The target is a bacterial DUF3800 domain-containing protein, possibly just one domain of it. Its binding site is made of loops and neighbouring helices, where aromatic and other nonpolar side chains lie among lysines. The binder is a helical miniprotein of 69 residues.

Target sequence: MDKLKNSLNIYCDESRVENTDSKKMVIGSLFIPRKERDSIVEGLKQIYNKHKFVFELKWTKTNVMFKSYYQDIVDYFVKSDFMQFRCIVVDKTNINYEEYHNDDRELAFFKFYYFMLKVKLLNHNKYYIIIDKKPTRDKNRARSLHYYLSSYILLNNQNCSIKHLQAYDSKENILLQLTDYLTGLVGYAVNNRNKKNAKSEMVVYLKDKLRIKSFNSSTPLSENKFNIFVWKDIDEKDS

Starting binder: MNGQELVNFILSYLRKKGYPINEDNLKKSVRKFKKDMGPYLTDDMKEVVADLLETSPKSLWKGFSRYLN

This is the structural model for those sequences.
Amino acid sequence: MDKLKNSLNIYCDESRVENTDSKKMVIGSLFIPRKERDSIVEGLKQIYNKHKFVFELKWTKTNVMFKSYYQDIVDYFVKSDFMQFRCIVVDKTNINYEEYHNDDRELAFFKFYYFMLKVKLLNHNKYYIIIDKKPTRDKNRARSLHYYLSSYILLNNQNCSIKHLQAYDSKENILLQLTDYLTGLVGYAVNNRNKKNAKSEMVVYLKDKLRIKSFNSSTPLSENKFNIFVWKDIDEKDS
Amino acid sequence: MNGQELVNFILSYLRKKGYPINEDNLKKSVRKFKKDMGPYLTDDMKEVVADLLETSPKSLWKGFSRYLN
């Protein structure tokens, strides 16, 4: 069963939500046991120091000059028994906003957060959700998302709770940076054809390490380490 | 050449030219490096240098100071 039954941290990020050139958006979540957070952070910092990396870890800044750093970060994630990632991939052209009351785009967006998290939210667990603080986002967004998710947990009879949902500065949080990297990698993979560049190399690297066939199709729910949910309109079920 | 070698190369150049290496001036000094050496850099090196110049002075200093023993 799950090693950390009681308290988990969930780090969330988004890729290509507002990008008009990208057909698909991705919401990603990194699950870690709360009691393991400090040791996981220390391992990531050791990799950062080993390579004398000079940047914040960000997908968009992936470059070939620091390739071994990015590979070590991916290896650390893949080898860890304490880190699990799940993402939802949404074709933005398939969203039927008319099915939402008053065409509320924010509620549609929060529903995708819930769809991403739902199957990972286990009974009797307490969850602490951390999202990236964006200067261009409504400062009440974290509170609204917390309310929405808690309401949907209740409506779906899930016996768990979100103890807090807070926005943090990713410059100060290496786990948000790792979440950005994984989420951005998937976002790149589902919107781009293979190119000869560092980003494509890292897509292939992670794919091979996870032994998955493609980022463009859903993985079975039994794949706890790296789970991809490609959303289709019919998956909105029970609405 | 990898990113660590590039950072060391930049630092060696700044020392040779007498461009200041400290928190207040490092970003300006890297900008001078780009102006002087830009034509000789590979595309990959140019990309890293551009990213360094987008980095805040405090963060840039934190990263580079680890190369100064």

Every structure and outcome here comes from computation, with no laboratory measurement behind it. Each mutant is made from, and compared with, the parent, meaning the best design so far.

Q: Binder Arg66, in helix 4, rests against target Tyr48 and Lys52 and hydrogen-bonds to the backbone of target Phe53. Is p.Arg66Asp predicted to strengthen or weaken binding?

A: Neither; predicted binding stays about the same, and the parent stands. Asp66 only grazes target Lys52, which suggests that the arginine's contacts are dispensable.

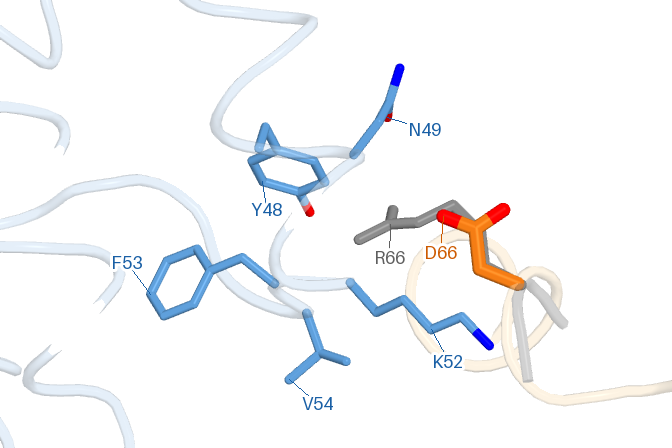
The p.Arg66Asp substitution, with the old side chain gray, the new one orange, and target residues including Tyr48, Lys52 and Phe53 blue. In every panel, a dashed line is a polar contact in that particular model; the text goes by what most predictions agree on, which may be fewer bonds.

Q: In binder helix 3, Asp44 lies against target Val64 and Met65, while Glu47 skims target Asn63. Does p.Asp44Glu with p.Glu47Phe reduce affinity?

A: Yes, predicted affinity falls steeply, and the pair is dropped. The mutant cannot be placed reliably on the target. Larger side chains may crowd this loop, but neither substitution can be blamed individually.

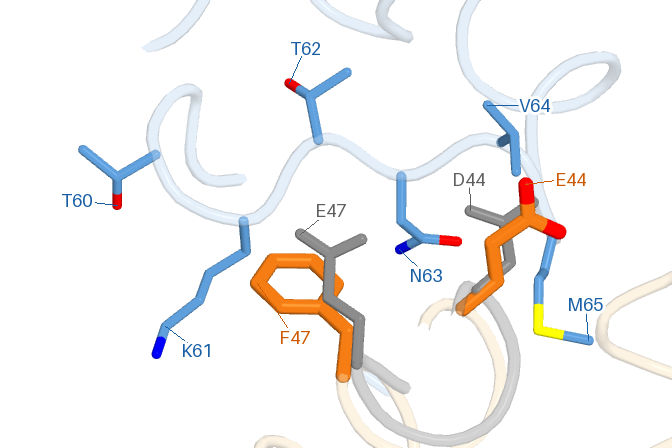
The p.Asp44Glu and p.Glu47Phe substitutions near target Asn63, Val64 and Met65.

Q: Binder Gly3, in helix 1, shares a backbone-to-backbone hydrogen bond with target Met65. Weaker or stronger: the binder with p.Gly3Trp?

A: Neither, by prediction, so glycine stays. Trp3 keeps that bond, adds hydrogen bonds to the target backbone at His51 and Lys52, and meets target Val54, Phe55 and Phe66. Losses elsewhere, including the salt bridge from binder Glu54 to target Lys61, may offset these gains.

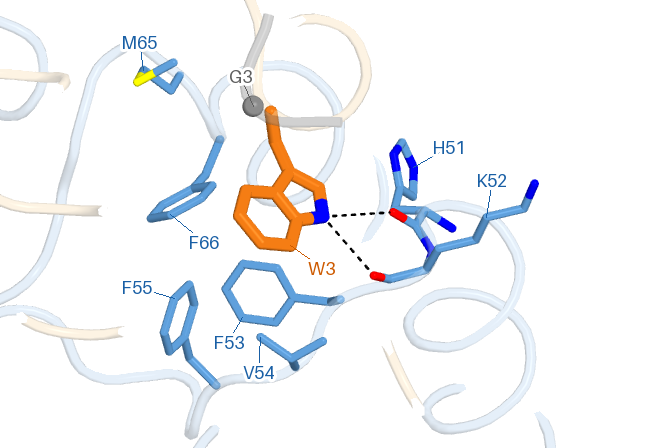
The p.Gly3Trp substitution among target His51, Lys52, Val54, Phe55, Met65 and Phe66.

Q: Binder Tyr67, in helix 4, touches target Lys52 and Val54 and hydrogen-bonds to that lysine's backbone. True or false: with p.Tyr67Phe, the binder is expected to bind less well than the parent.

A: False; it is predicted to bind about as well, and the parent is kept. Phe67 retains only the packing against target Lys52, so the hydroxyl seems to matter little.

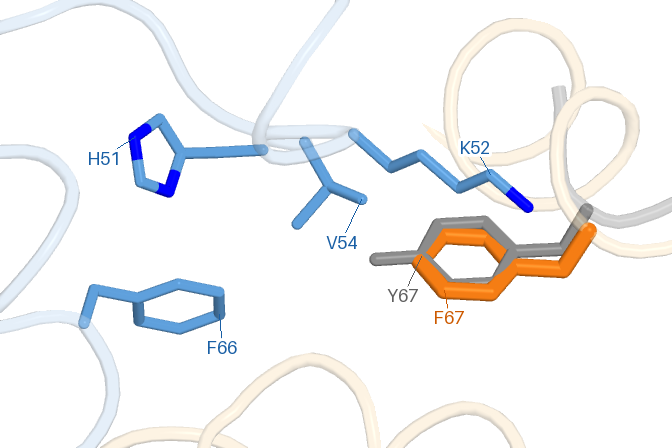
The p.Tyr67Phe substitution beside target Lys52 and Val54.

Q: If you try p.Tyr67Met, removing the ring that lies against target Lys52 and Val54, what outcome do you anticipate?

A: A large predicted decline, with no dependable model of the complex. Tyrosine stays. Since phenylalanine is tolerated, the position probably needs a flat, rigid ring that flexible methionine cannot mimic.

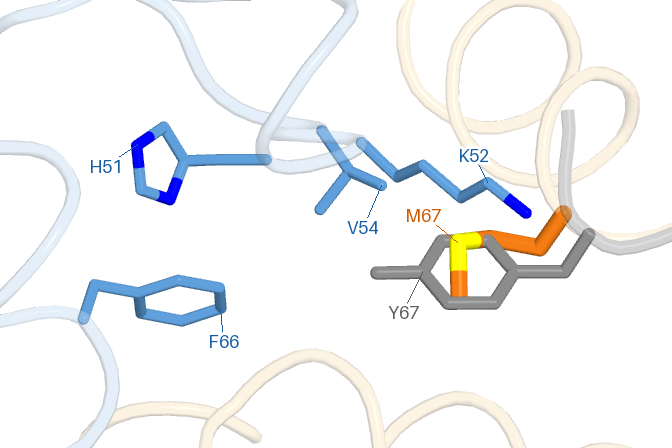
The p.Tyr67Met substitution beside target Lys52 and Val54.

Q: Binder Gly3 bonds to the backbone of target Met65, and binder Tyr67 to that of target Lys52. Is p.Gly3Ser with p.Tyr67Phe predicted to strengthen or weaken binding?

A: It is predicted to weaken it greatly, and is set aside. No clear binding arrangement emerges. Because p.Tyr67Phe alone changes little, suspicion falls on the serine, by itself or in combination.

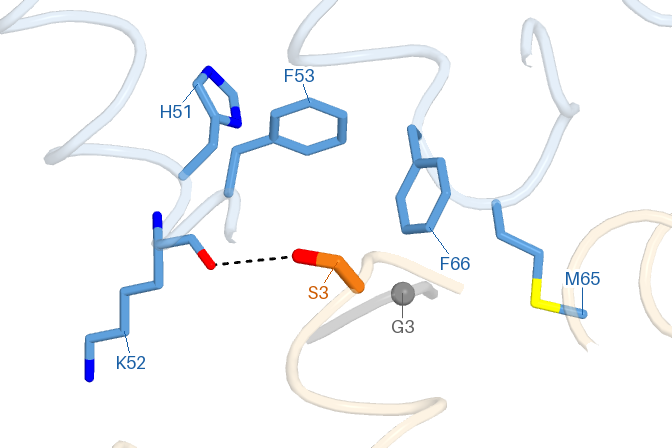
The p.Gly3Ser substitution near target Met65 and Phe66.

Q: In binder helix 3, Val48 contacts target Phe55 and Met65, while Asp51 contacts target Phe55 and forms a salt bridge with target Lys61. Does p.Val48Ala with p.Asp51Tyr reduce affinity?

A: Yes, computed affinity drops sharply, so the parent remains. The mutant's placement is uncertain. Alanine may leave a gap in the nonpolar contact, or tyrosine may be too bulky; the pair does not separate these possibilities.

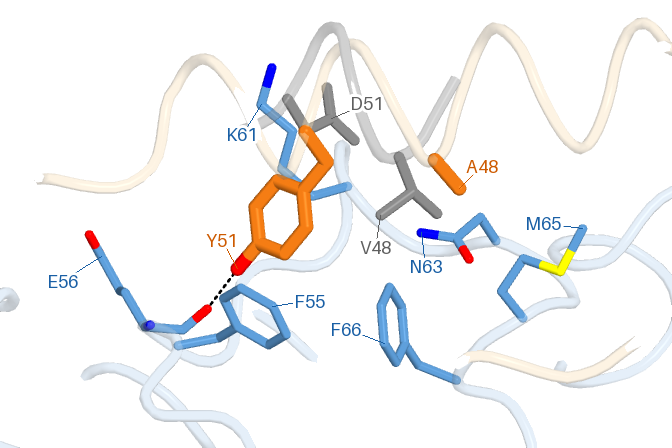
The p.Val48Ala and p.Asp51Tyr substitutions near target Phe55, Lys61 and Met65.

Q: Binder Arg66 reaches target Tyr48, Lys52 and Phe53. Weaker or stronger: the binder with p.Arg66Ile?

A: Neither; modelled binding holds steady, and arginine stays. Ile66 contacts only target Lys52. With positive, negative and nonpolar residues faring alike, this position appears permissive.

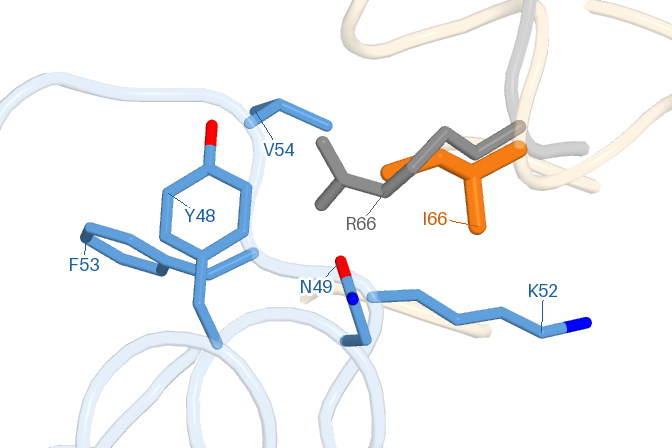
The p.Arg66Ile substitution near target Tyr48, Lys52 and Phe53.

Q: Binder Asp51 sits against target Phe55 and pairs its charge with target Lys61. True or false: with p.Asp51Leu, the binder is expected to bind less well than the parent.

A: False; it is predicted to bind far better, and becomes the parent. Leu51 nestles against the same two residues, and binder Val48 gains contact with target Asn63, although the salt bridges from binder positions 51 and 54 disappear. Leucine probably suits the aromatic ring and the lysine's hydrocarbon stem, sparing the cost of stripping water from a carboxylate.

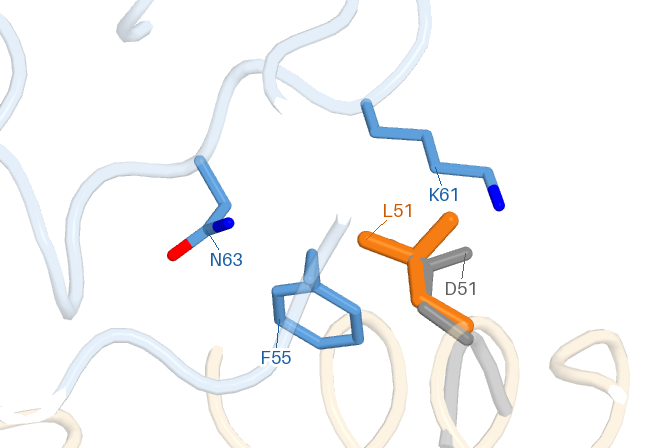
The p.Asp51Leu substitution with target Phe55, Lys61 and Asn63.

Q: Binder Leu51 now covers target Phe55 and Lys61. If you try p.Leu51Glu, what do you anticipate?

A: A decline in predicted binding, so leucine stays. Glu51 touches both residues but forms no salt bridge, and a new hydrogen bond from binder Glu47 to target Asn63 does not make up the difference. This supports the idea that an acid is poorly suited to this spot.

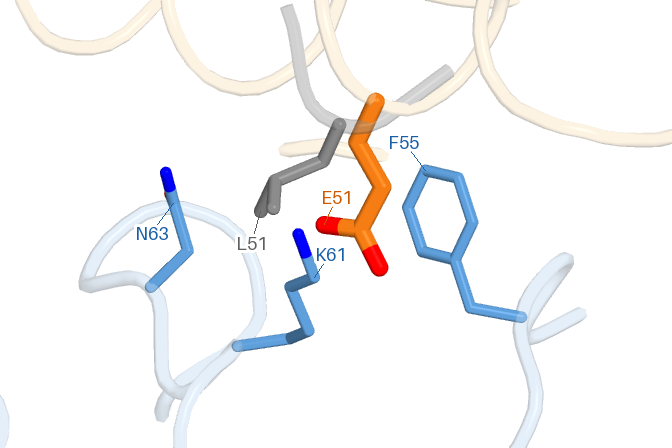
The p.Leu51Glu substitution with target Phe55, Lys61 and Asn63.

Q: Binder Gly63, in helix 4, just brushes target Val54. Is p.Gly63Leu predicted to strengthen or weaken binding?

A: It is predicted to weaken it severely, and glycine is kept. There is no trustworthy pose to inspect, but the helix may pass too close to the target to fit a leucine.

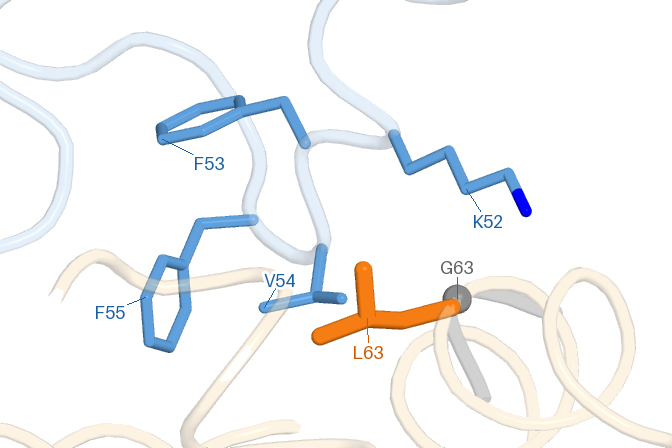
The p.Gly63Leu mutant laid onto the parent's pose, near target Val54 and Phe55.

Q: Binder Gly3 bonds to the backbone of target Met65, and binder Asp44 leans on target Val64 and Met65. Does p.Gly3Tyr with p.Asp44Leu reduce affinity?

A: Yes, modelled affinity is much lower, and neither is retained. The binder finds no convincing position. Both substitutions adjoin target Met65, and either could disturb the fit there.

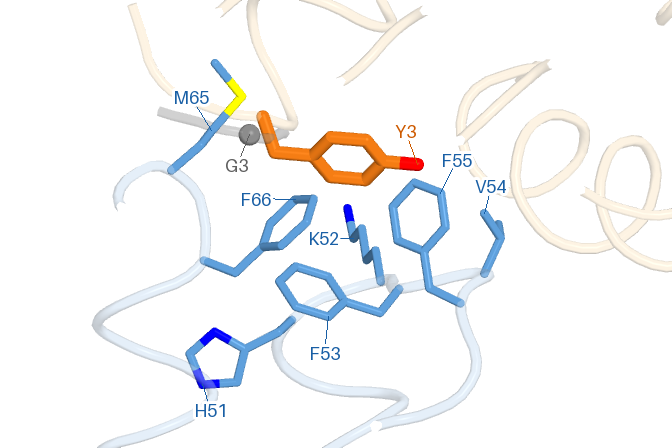
The p.Gly3Tyr substitution near target Phe55, Met65 and Phe66.

Q: Binder Thr55, in the loop after helix 3, scarcely reaches target Phe55 and Lys61. Weaker or stronger: the binder with p.Thr55Glu?

A: Stronger, by prediction, and this mutant becomes the parent. Glu55 lies against target Phe55 and forms a salt bridge with target Lys61. Its longer side chain likely lets the methylenes meet the ring while the charged tip reaches the lysine.

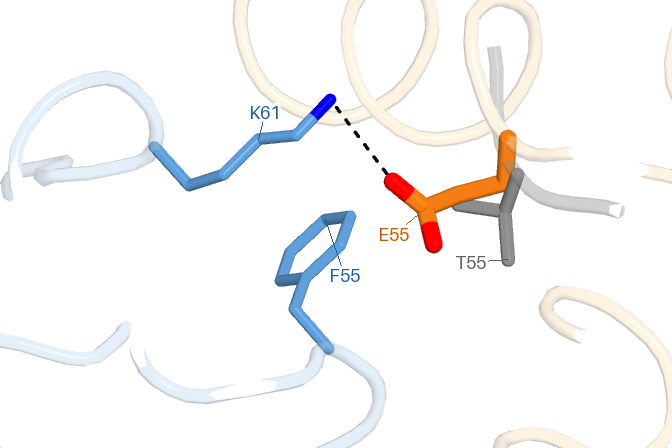
The p.Thr55Glu substitution beside target Phe55 and Lys61.

Q: Binder Gly3 holds its backbone bond to target Met65, and binder Glu47 lightly touches target Thr62 and Asn63. True or false: with p.Gly3Val and p.Glu47Leu, the binder is expected to bind less well than the parent.

A: True; predicted binding is far poorer, and the pair is discarded. The complex is too uncertain to interpret. Branched valine might hinder the backbone bond, but the leucine could also be responsible.

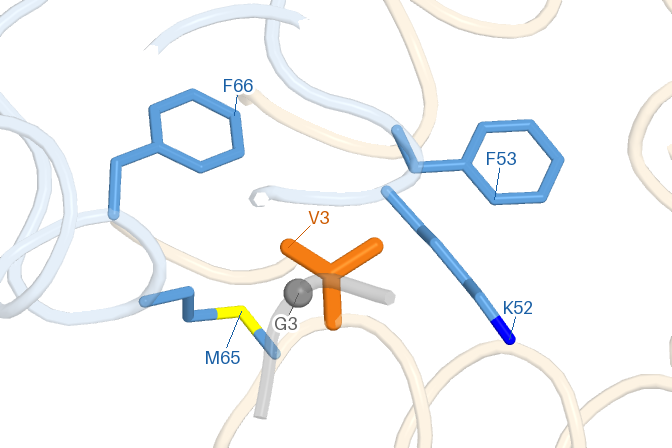
The p.Gly3Val substitution near target Met65 and Phe66.

Q: If you try p.Gly3Asp alone, at that same backbone contact with target Met65, what do you anticipate?

A: A steep predicted decline, without a credible pose, so glycine remains. Size alone cannot explain this, since tryptophan is tolerated. A negative charge may sit badly among the target's backbone carbonyls and nonpolar side chains.

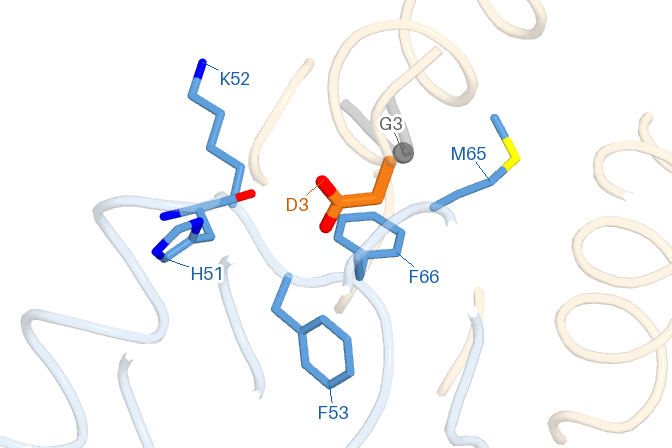
The p.Gly3Asp mutant laid onto the parent's pose, near target His51, Lys52 and Met65.

Q: In binder helix 4, Ser59 makes glancing contact with target Val54 and Lys171, while Phe64 has no consistent target partner. Is p.Ser59Asp with p.Phe64Leu predicted to strengthen or weaken binding?

A: It is predicted to strengthen it, and both enter the parent. Asp59 forms a salt bridge with target Lys171, and Leu64 settles against target Val54. These gains seem to outweigh lost packing by binder Met1, Gln4 and Val48, though each substitution's share is unknown.

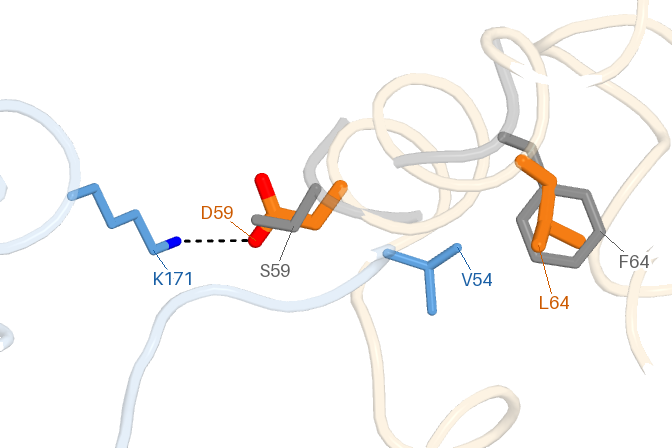
The p.Ser59Asp and p.Phe64Leu substitutions with target Val54 and Lys171.

Q: Binder Glu55 touches target Phe55 and pairs with target Lys61. Does p.Glu55Tyr reduce affinity?

A: Yes, predicted affinity decreases greatly, and glutamate stays. Tyr55 still meets target Phe55 and hydrogen-bonds to the backbone of target Glu56, but loses the salt bridge. Binder Glu54 pairs with the lysine instead, apparently an inadequate replacement for a charge at position 55.

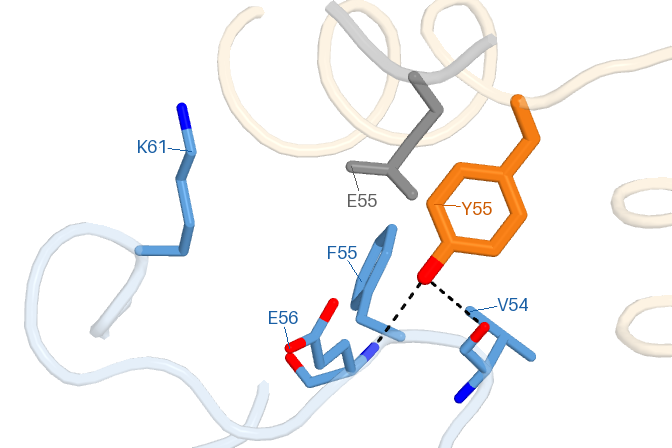
The p.Glu55Tyr substitution near target Phe55, Glu56 and Lys61.

Q: Binder Asn25 lies in a loop and makes no lasting contact with the target. Weaker or stronger: the binder with p.Asn25Met?

A: Weaker, by prediction, so asparagine is kept. Met25 makes no lasting contact either. Contacts shift elsewhere, with binder Gln4 losing its hydrogen bond to target His51, but nothing local explains the result.

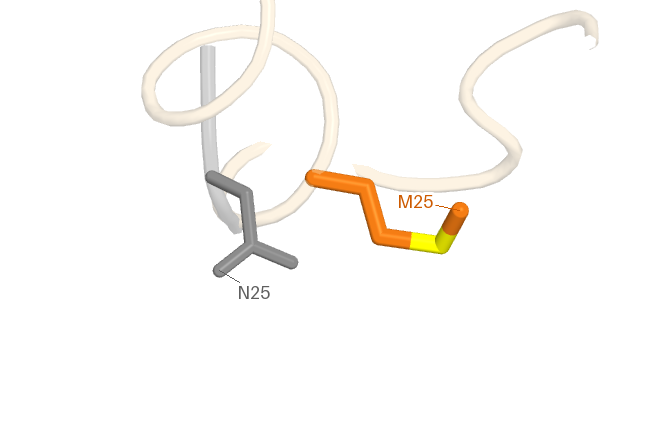
The p.Asn25Met substitution, with no target residue close enough to draw.

The best design of the series carries p.Asp51Leu, p.Thr55Glu, p.Ser59Asp and p.Phe64Leu. It is predicted to bind far better than the starting binder, and its interface is modelled with confidence.

Final binder: MNGQELVNFILSYLRKKGYPINEDNLKKSVRKFKKDMGPYLTDDMKEVVALLLEESPKDLWKGLSRYLN

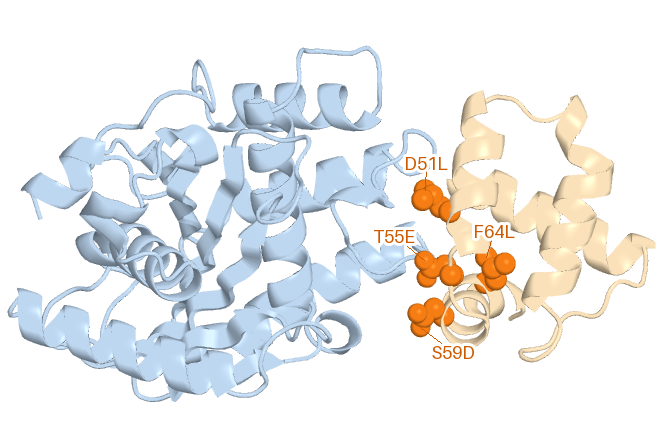
The whole final complex, with the target pale blue, the binder pale orange, and side chains that differ from the start as orange spheres.

The predictions favor a binder that covers the target's nonpolar patch and places acids around it. Binder Leu51 and Leu52 cover target Phe55, while binder Leu6, Asp44, Met45 and Val48 surround target Met65. Glutamate at binder position 55 pairs with target Lys61. Binder Asp59 and Leu64, favored as a pair, engage target Lys171 and Val54. Binder position 67 appears to need an aromatic ring, whereas position 66 accepts varied chemistry. Glycine suffices for the backbone bond at binder position 3, where tryptophan brings no predicted gain.

On the binder, the predictions argue against acids at positions 3 and 51, tyrosine at 55, leucine in place of Gly63, and methionine at 25 or 67. Substitutions at 44, 47 and 48 also call for caution, although they are tested only in pairs.